Designing a minibinder against nodulation protein L

The target is the bacterial nodulation protein L, or possibly one domain of it.

Target sequence: MTEREKALSGQWHNPAADPELRRLLDEAQDLSYQYNRLHPAETDVRDALLRRLLGRVGRDCTILPPFMVDYGCNISLGDHVFINKGCVMLDGAPIVFGNHIFVGPNCSFNTPIHPLNVEQRNQGLERNEAIYIEDNVWIGAQVCILPGVRIGAGSVIGAGSVVTRDVPSGVVAVGNPCRVLRKAEDRQ

Starting binder, 87 residues in three helices: GFDFNFGFGEDPEGAFQYFKRQMENKLERLLEEIEEDEDDDDEDDDEELTEEALEEFRENFKRAFVMFFESLGVSPEQIEEMLAALA

Folding the sequences together gives this model.
């Protein structure tokens, strides 16, 4: 099996050893470079570049630069997704957003896992687990999302959290490691 | 442009096997977590928590399934048909 085929099956692989994966990474870096150099007034160009970089972009989405990805094309946005400045998405597997989502500045979404075994890690091995952000989620500033995490609909993640496990729907969760603090309530 | 998703969208069976593997890994971690917590004396509480955790996992599986295949461009109608076939 090629390294790309191993990646598609969720197996340990070395992306640096696959010319096709290297090309995909280079192309995404070129688009990200262009994206991050735009003047703030160039909003139509920014939207067009975002749609070239990402796999799917719904209606009324904004990602404020700077924005960094691995591949870009494994990132999917529903409608009304706002992502603030300085976010990083390592999308060796899908990172999927639903609708009506707010993401604070300087968050990271991390699909890669490296082996605990030193010899395997030194071979450049990784595998990736997809991340899912459901509808109506609010992620605070400087949140770190770990591989395979699902954040349930309507939940709020407190700033500075490290999300190590799935978060249920409709809660406020905070901390490192991130834990449910309480149910989210509609307050005026 | 260059068609990308590691080819997930071009191979529906492969995409399903990838999703299944991810869910199997998450289930394995959940079960290991439950086993680690069973070091106490109260097996009845552990059994009820295990059933509740497994019910939550099954519900989350369906939601993640929908999101995953929507991200690959699969129609809602096809997704519902695929879910029904798994039942």
């Amino acid at each position: 099996m090629t390294e790309r085929e191993k990646a598609l099956s969720g197996q340990w692989h070395n992306p640096a050893a696959d010319p096709e994966l290297r090309r995909l990474l280079d192309e995404a870096q070129d688009l990200s470079y262009q994206y991050n150099r735009l003047h703030p007034a160039e909003t139509d160009v920014r939207d067009a570049l975002l749609r070239r970089l990402l796999g799917r972009v719904g209606r009324d989405c904004t990602i404020l630069p700077p924005f960094m990805v691995d591949y870009g094309c494994n990132i999917s946005l529903g409608d009304h997704v706002f992502i603030n400045k300085g976010c990083v998405m390592l999308d060796g597997a899908p990172i999927v957003f639903g609708n009506h989502i707010f993401v604070g500045p300087n968050c990271s979404f991390n699909t890669p896992i490296h082996p605990l075994n030193v010899e395997q890690r030194n071979q450049g091995l990784e595998r990736n687990e997809a991340i899912y952000i459901e509808d109506n989620v609010w992620i605070g500033a400087q949140v770190c999302i770990l591989p395979g995490v699902r954040i349930g609909a309507g939940s709020v993640i407190g700033a500075g959290s490290v999300v190590t496990r799935d978060v249920p729907s409709g809660v406020v969760a905070v901390g490192n490691p991130c834990r449910v603090l309480r149910k989210a309530e509609d307050r005026q | 442009g260059f068609d990308f998703n590691f080819g997930f969208g071009e191979d529906p069976e492969g995409a399903f096997q990838y999703f299944k593997r991810q869910m199997e890994n998450k289930l394995e971690r959940l079960l290991e977590e439950i086993e680690e917590d069973e070091d106490d004396d109260d097996e009845d509480d552990d059994e009820e928590l295990t059933e509740e955790a497994l019910e939550e996992f099954r519900e989350n599986f369906k939601r993640a399934f929908v999101m995953f295949f929507e991200s690959l461009g699969v129609s809602p109608e096809q997704i519902e048909e695929m879910l029904a076939a798994l039942a």

The target's site combines nonpolar side chains (Leu8, Pro94, Val96, Tyr132), loop backbone around Asn128 to Ala130, and charged residues such as Glu129, Glu134, Arg150 and Arg165. Every structure and binding effect here is computed, and none is measured. Each step edits the parent sequence, meaning the best binder so far.

1. Does the binder bind the target better with R29G+S71K? Prediction: no, far worse. In the parent, helix 2's Arg29 forms a salt bridge with target Glu129, and helix 3's Ser71 rests against target Val96. The variant has no reliable docked structure. Glycine removes a charge and can weaken a helix, while lysine brings charge to a nonpolar spot, so either could be responsible.

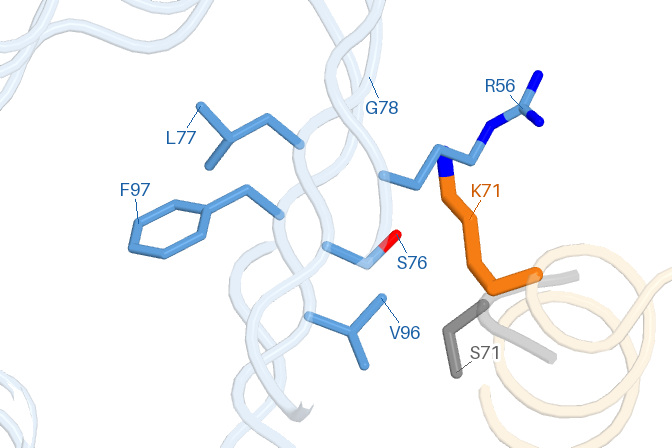
S71K near target Val96 and Phe97, with the old side chain gray, the new one orange and target residues blue. In every panel, a dashed line is a polar contact in that particular model; some don't hold up in repeat predictions, and the text doesn't count them.

2. Would swapping the parent sequence for the N5G variant improve binding? Prediction: no, it is a lateral change. Asparagine and glycine at this helix 1 position both only graze target Cys73, suggesting that the side chain contributes little.

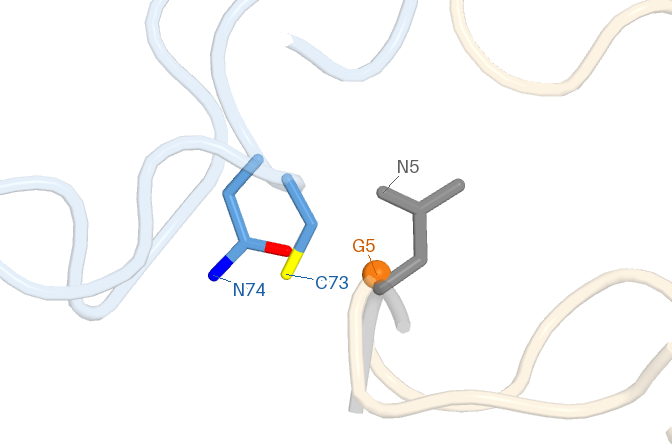
N5G near target Cys73 and Asn74.

3. If G7M+S71A were the only difference from the parent sequence, would binding remain the same? Prediction: no, it would increase. In helix 1, Gly7 only brushes target Arg4 and Leu8, whereas Met7 lies against Asn74 and hydrogen-bonds through its backbone to Arg4. Binder Ala71 keeps serine's contact with target Val96, without the polar hydroxyl. The binder also shifts, costing its Phe6 and Phe8 some packing. Either edit could supply the gain, and both carry forward.

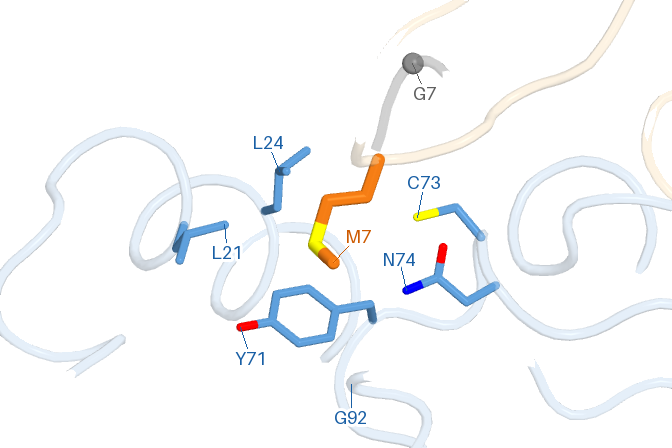
G7M near target Cys73 and Asn74, with the old binder laid onto the new pose.

4. Is binding better with G14L+E70D? Prediction: no, about the same. In helix 2, Gly14 has no consistent target contact, and leucine just reaches target Leu8. In helix 3, Glu70 hardly meets target Arg56, while aspartate forms a salt bridge and a backbone hydrogen bond with it. The contacts leave the lack of gain unexplained.

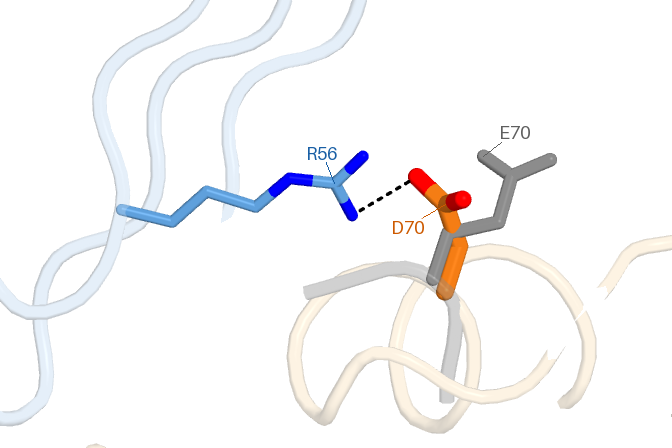
E70D beside target Arg56.

5. Would the Q22V+R29Y variant improve on the parent sequence? Prediction: no, it is a large setback. Helix 2's Gln22 hydrogen-bonds to the backbone of target Asn128 and Ala130, whereas valine merely leans on Glu129. Binder Tyr29 gives up arginine's salt bridge with target Glu129 and finds no lasting partner. Both polar losses may matter, despite extra packing by binder Phe6 and Phe8.

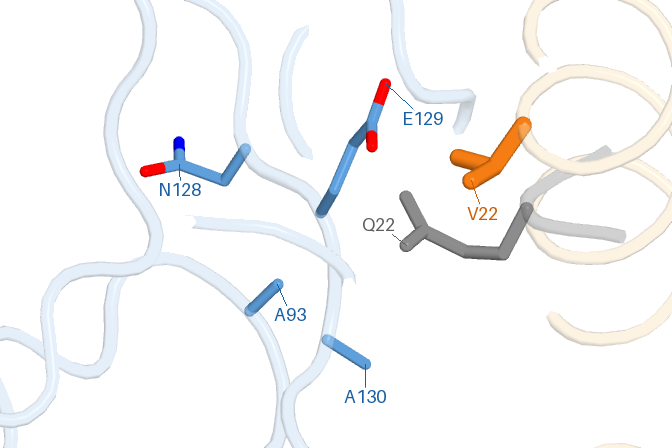
Q22V near target Asn128, Glu129 and Ala130.

6. With F19M+F68V as the only difference, would binding hold steady? Prediction: no, it would decrease sharply. Helix 3's Phe68 packs against target Pro94, while the smaller valine only skims Val96 and Tyr132. At position 19 in helix 2, either residue just grazes target Tyr132. Binder Met7 and Gln22 also each lose a hydrogen bond. Removing two aromatic rings may loosen the interface, though their effects cannot be separated.

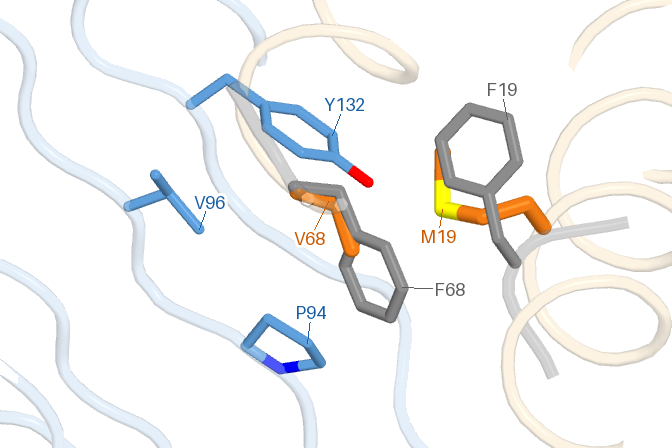
F68V and F19M near target Pro94, Val96 and Tyr132.

7. Does the binder do better with E70D alone? Prediction: no, about the same. Aspartate again turns glutamate's faint contact with target Arg56 into a salt bridge and a backbone hydrogen bond. Pairing charges costs them some contact with water, which may offset the benefit.

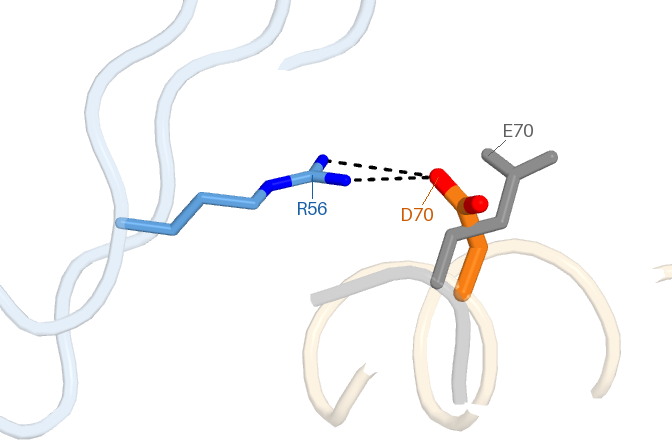
E70D beside target Arg56.

8. Would trading the parent sequence for the F19I variant improve binding? Prediction: no, it is a setback. Both side chains hardly touch target Tyr132, so direct contact does not explain the decline. Binder Met7 loses its hydrogen bond to target Arg4, as in step 6, which suggests that Phe19 helps hold the binder's own shape.

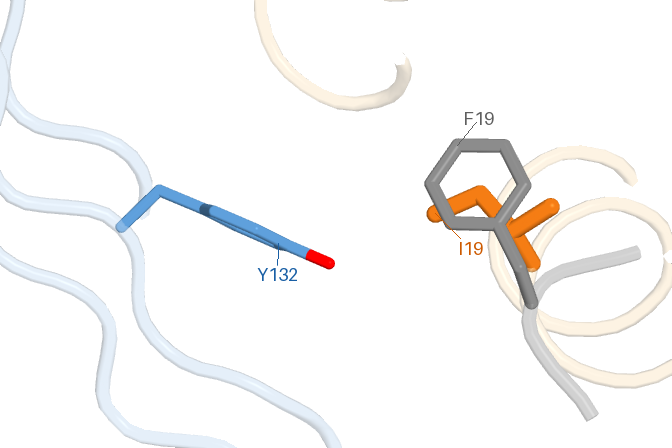
F19I near target Tyr132.

9. If Q22N were the only change, would binding remain the same? Prediction: no, it would decrease. Asparagine keeps glutamine's amide but is one carbon shorter. The hydrogen bonds to the backbone of target Asn128 and Ala130 give way to glancing contacts, so reach appears to matter.

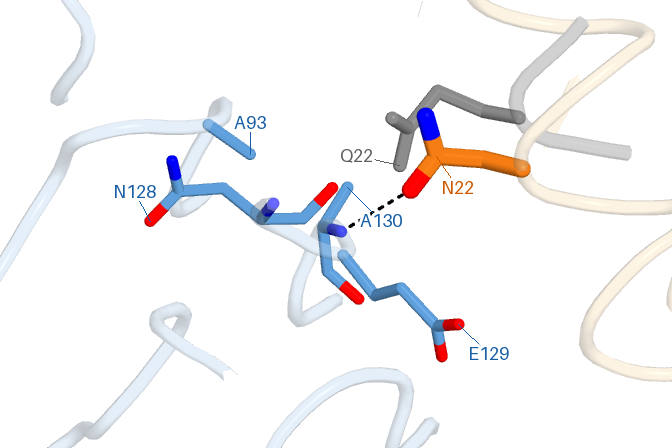
Q22N near target Asn128, Glu129 and Ala130.

10. Does the binder bind the target better with Q22R? Prediction: no, far worse. Arginine is long and can donate hydrogen bonds, yet it loses both of glutamine's and only brushes target Glu129. This loop seems to need an amide at the proper distance, which valine, asparagine and arginine all fail to provide.

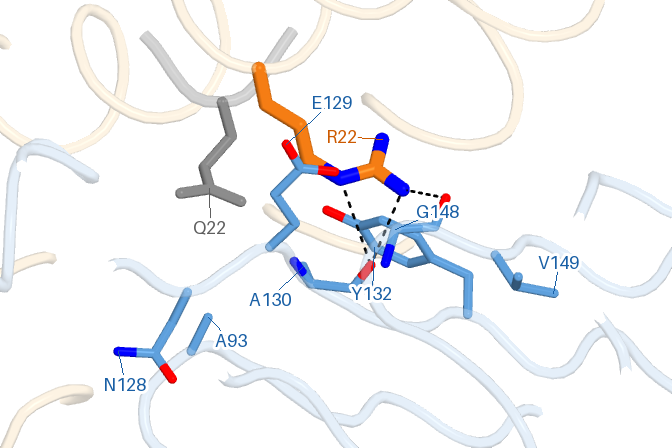
Q22R near target Asn128, Glu129, Ala130 and Gly148.

11. Would switching to the N25F variant improve binding? Prediction: no, it is a sideways move. Helix 2's Asn25 lightly touches target Gly10, Arg127 and Glu129, and phenylalanine packs against the last two. Covering charged residues with a nonpolar ring probably earns little.

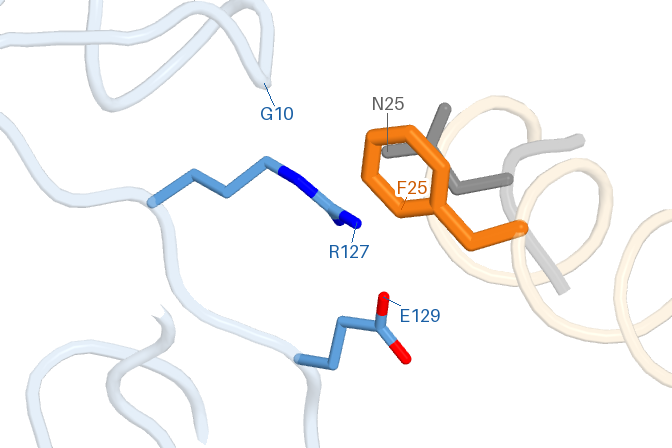
N25F near target Gly10, Arg127 and Glu129.

12. If A64M alone set a variant apart from the parent sequence, would binding stay the same? Prediction: no, it would increase. Helix 3's Ala64 contacts target Tyr132, and methionine keeps that contact while extending to Arg150. Its flexible chain plausibly fills the space between the ring and the arginine's hydrocarbon stem. Binder Glu36 also gains a salt bridge with target Arg165. The edit carries forward.

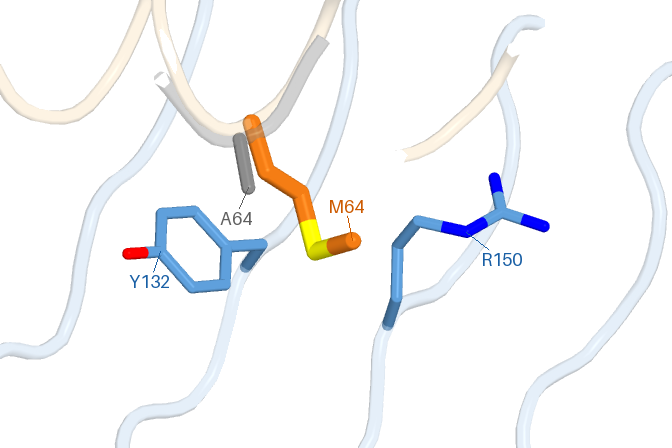
A64M near target Tyr132 and Arg150.

13. Is binding better with D3Q? Prediction: no, about the same. Asp3, in the binder's opening loop, grazes target Gly55 and Cys73, and glutamine grazes only Gly55. With so little contact, the charge seems unimportant.

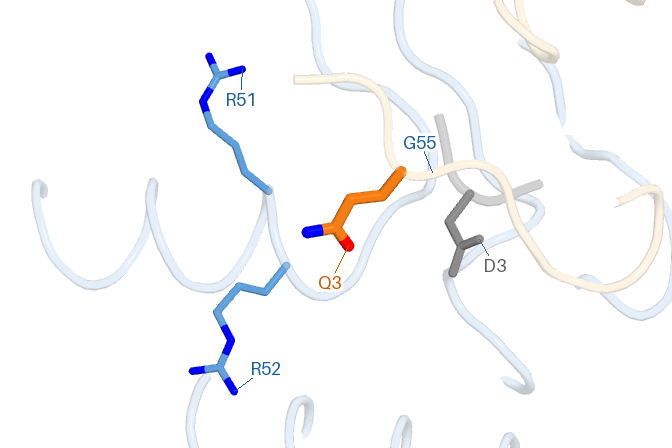
D3Q near target Arg51, Arg52 and Gly55.

14. Would replacing the parent sequence with the N25K+M64W variant improve binding? Prediction: no, it is a large setback. Where binder Asn25 made only light contact, lysine puts a positive charge near target Arg127. Binder Trp64 hydrogen-bonds to target Glu134 and still meets Arg150, but loses methionine's packing on Tyr132. Nearby, binder Asn60 and Met67 lose contact with target Arg150 and Phe97, respectively. Repulsion, excess bulk or both could be the cause.

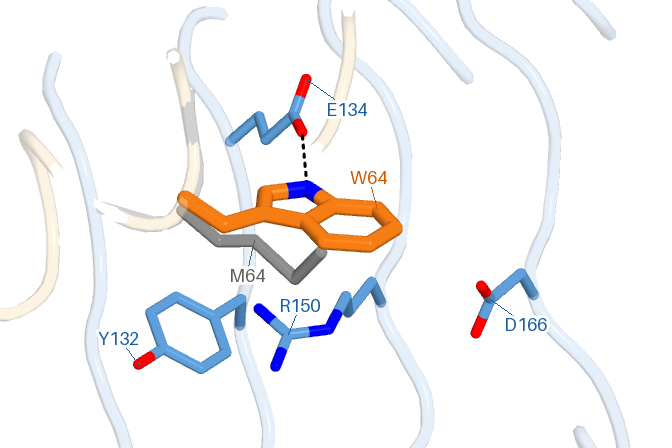
M64W near target Tyr132, Glu134 and Arg150.

15. If E70D were the only difference from the parent sequence, which now carries Met64, would binding remain the same? Prediction: yes, about the same. Aspartate again bridges to target Arg56, which glutamate scarcely reaches, while binder Phe4 loses its packing on target Asn74 and Pro94. The added salt bridge still brings no net gain.

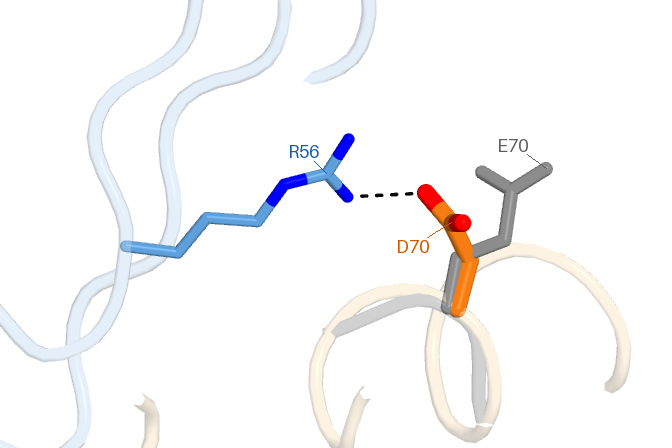
E70D beside target Arg56.

The best design carries G7M+A64M+S71A. Its modelled interface is confident, and it is predicted to bind far better than the starting binder.

Final sequence: GFDFNFMFGEDPEGAFQYFKRQMENKLERLLEEIEEDEDDDDEDDDEELTEEALEEFRENFKRMFVMFFEALGVSPEQIEEMLAALA

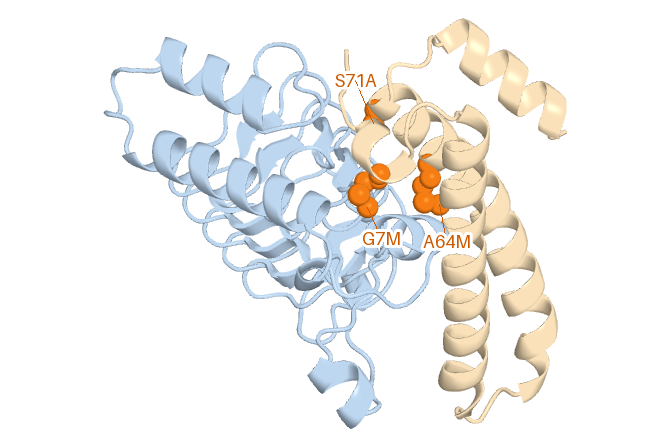
The whole final complex, with the target pale blue, the binder pale orange and side chains that differ from the start as orange spheres.

For this target, the predictions favor nonpolar packing supported by precisely placed polar groups. Binder Phe4, Phe6, Met7, Phe8, Tyr18 and Phe68 cover the area around target Leu8, Leu24 and Pro94, while Met64 and Met67 lie against Tyr132 and its neighbors. The single-edit evidence favors flexible methionine at binder position 64, glutamine at 22 for the target's loop backbone, and phenylalanine at 19. Met7 and a small Ala71 are supported only as a pair.

The modelled salt bridges join binder Lys26 to target Asp166, Arg29 to Glu129, Arg63 to Glu134, and Glu33, Glu36 and Asp37 to Arg165. Of these binder residues, only Arg29 is varied, and never alone.

The predictions argue against replacing binder Gln22 or Phe19. More tentatively, since these edits come in pairs, they argue against removing Arg29, shrinking Phe68, putting tryptophan at 64, or placing lysine at 25 or 71. The edits at binder positions 3, 5, 14 and 70, like phenylalanine at 25, bring no predicted gain, even where they add contacts.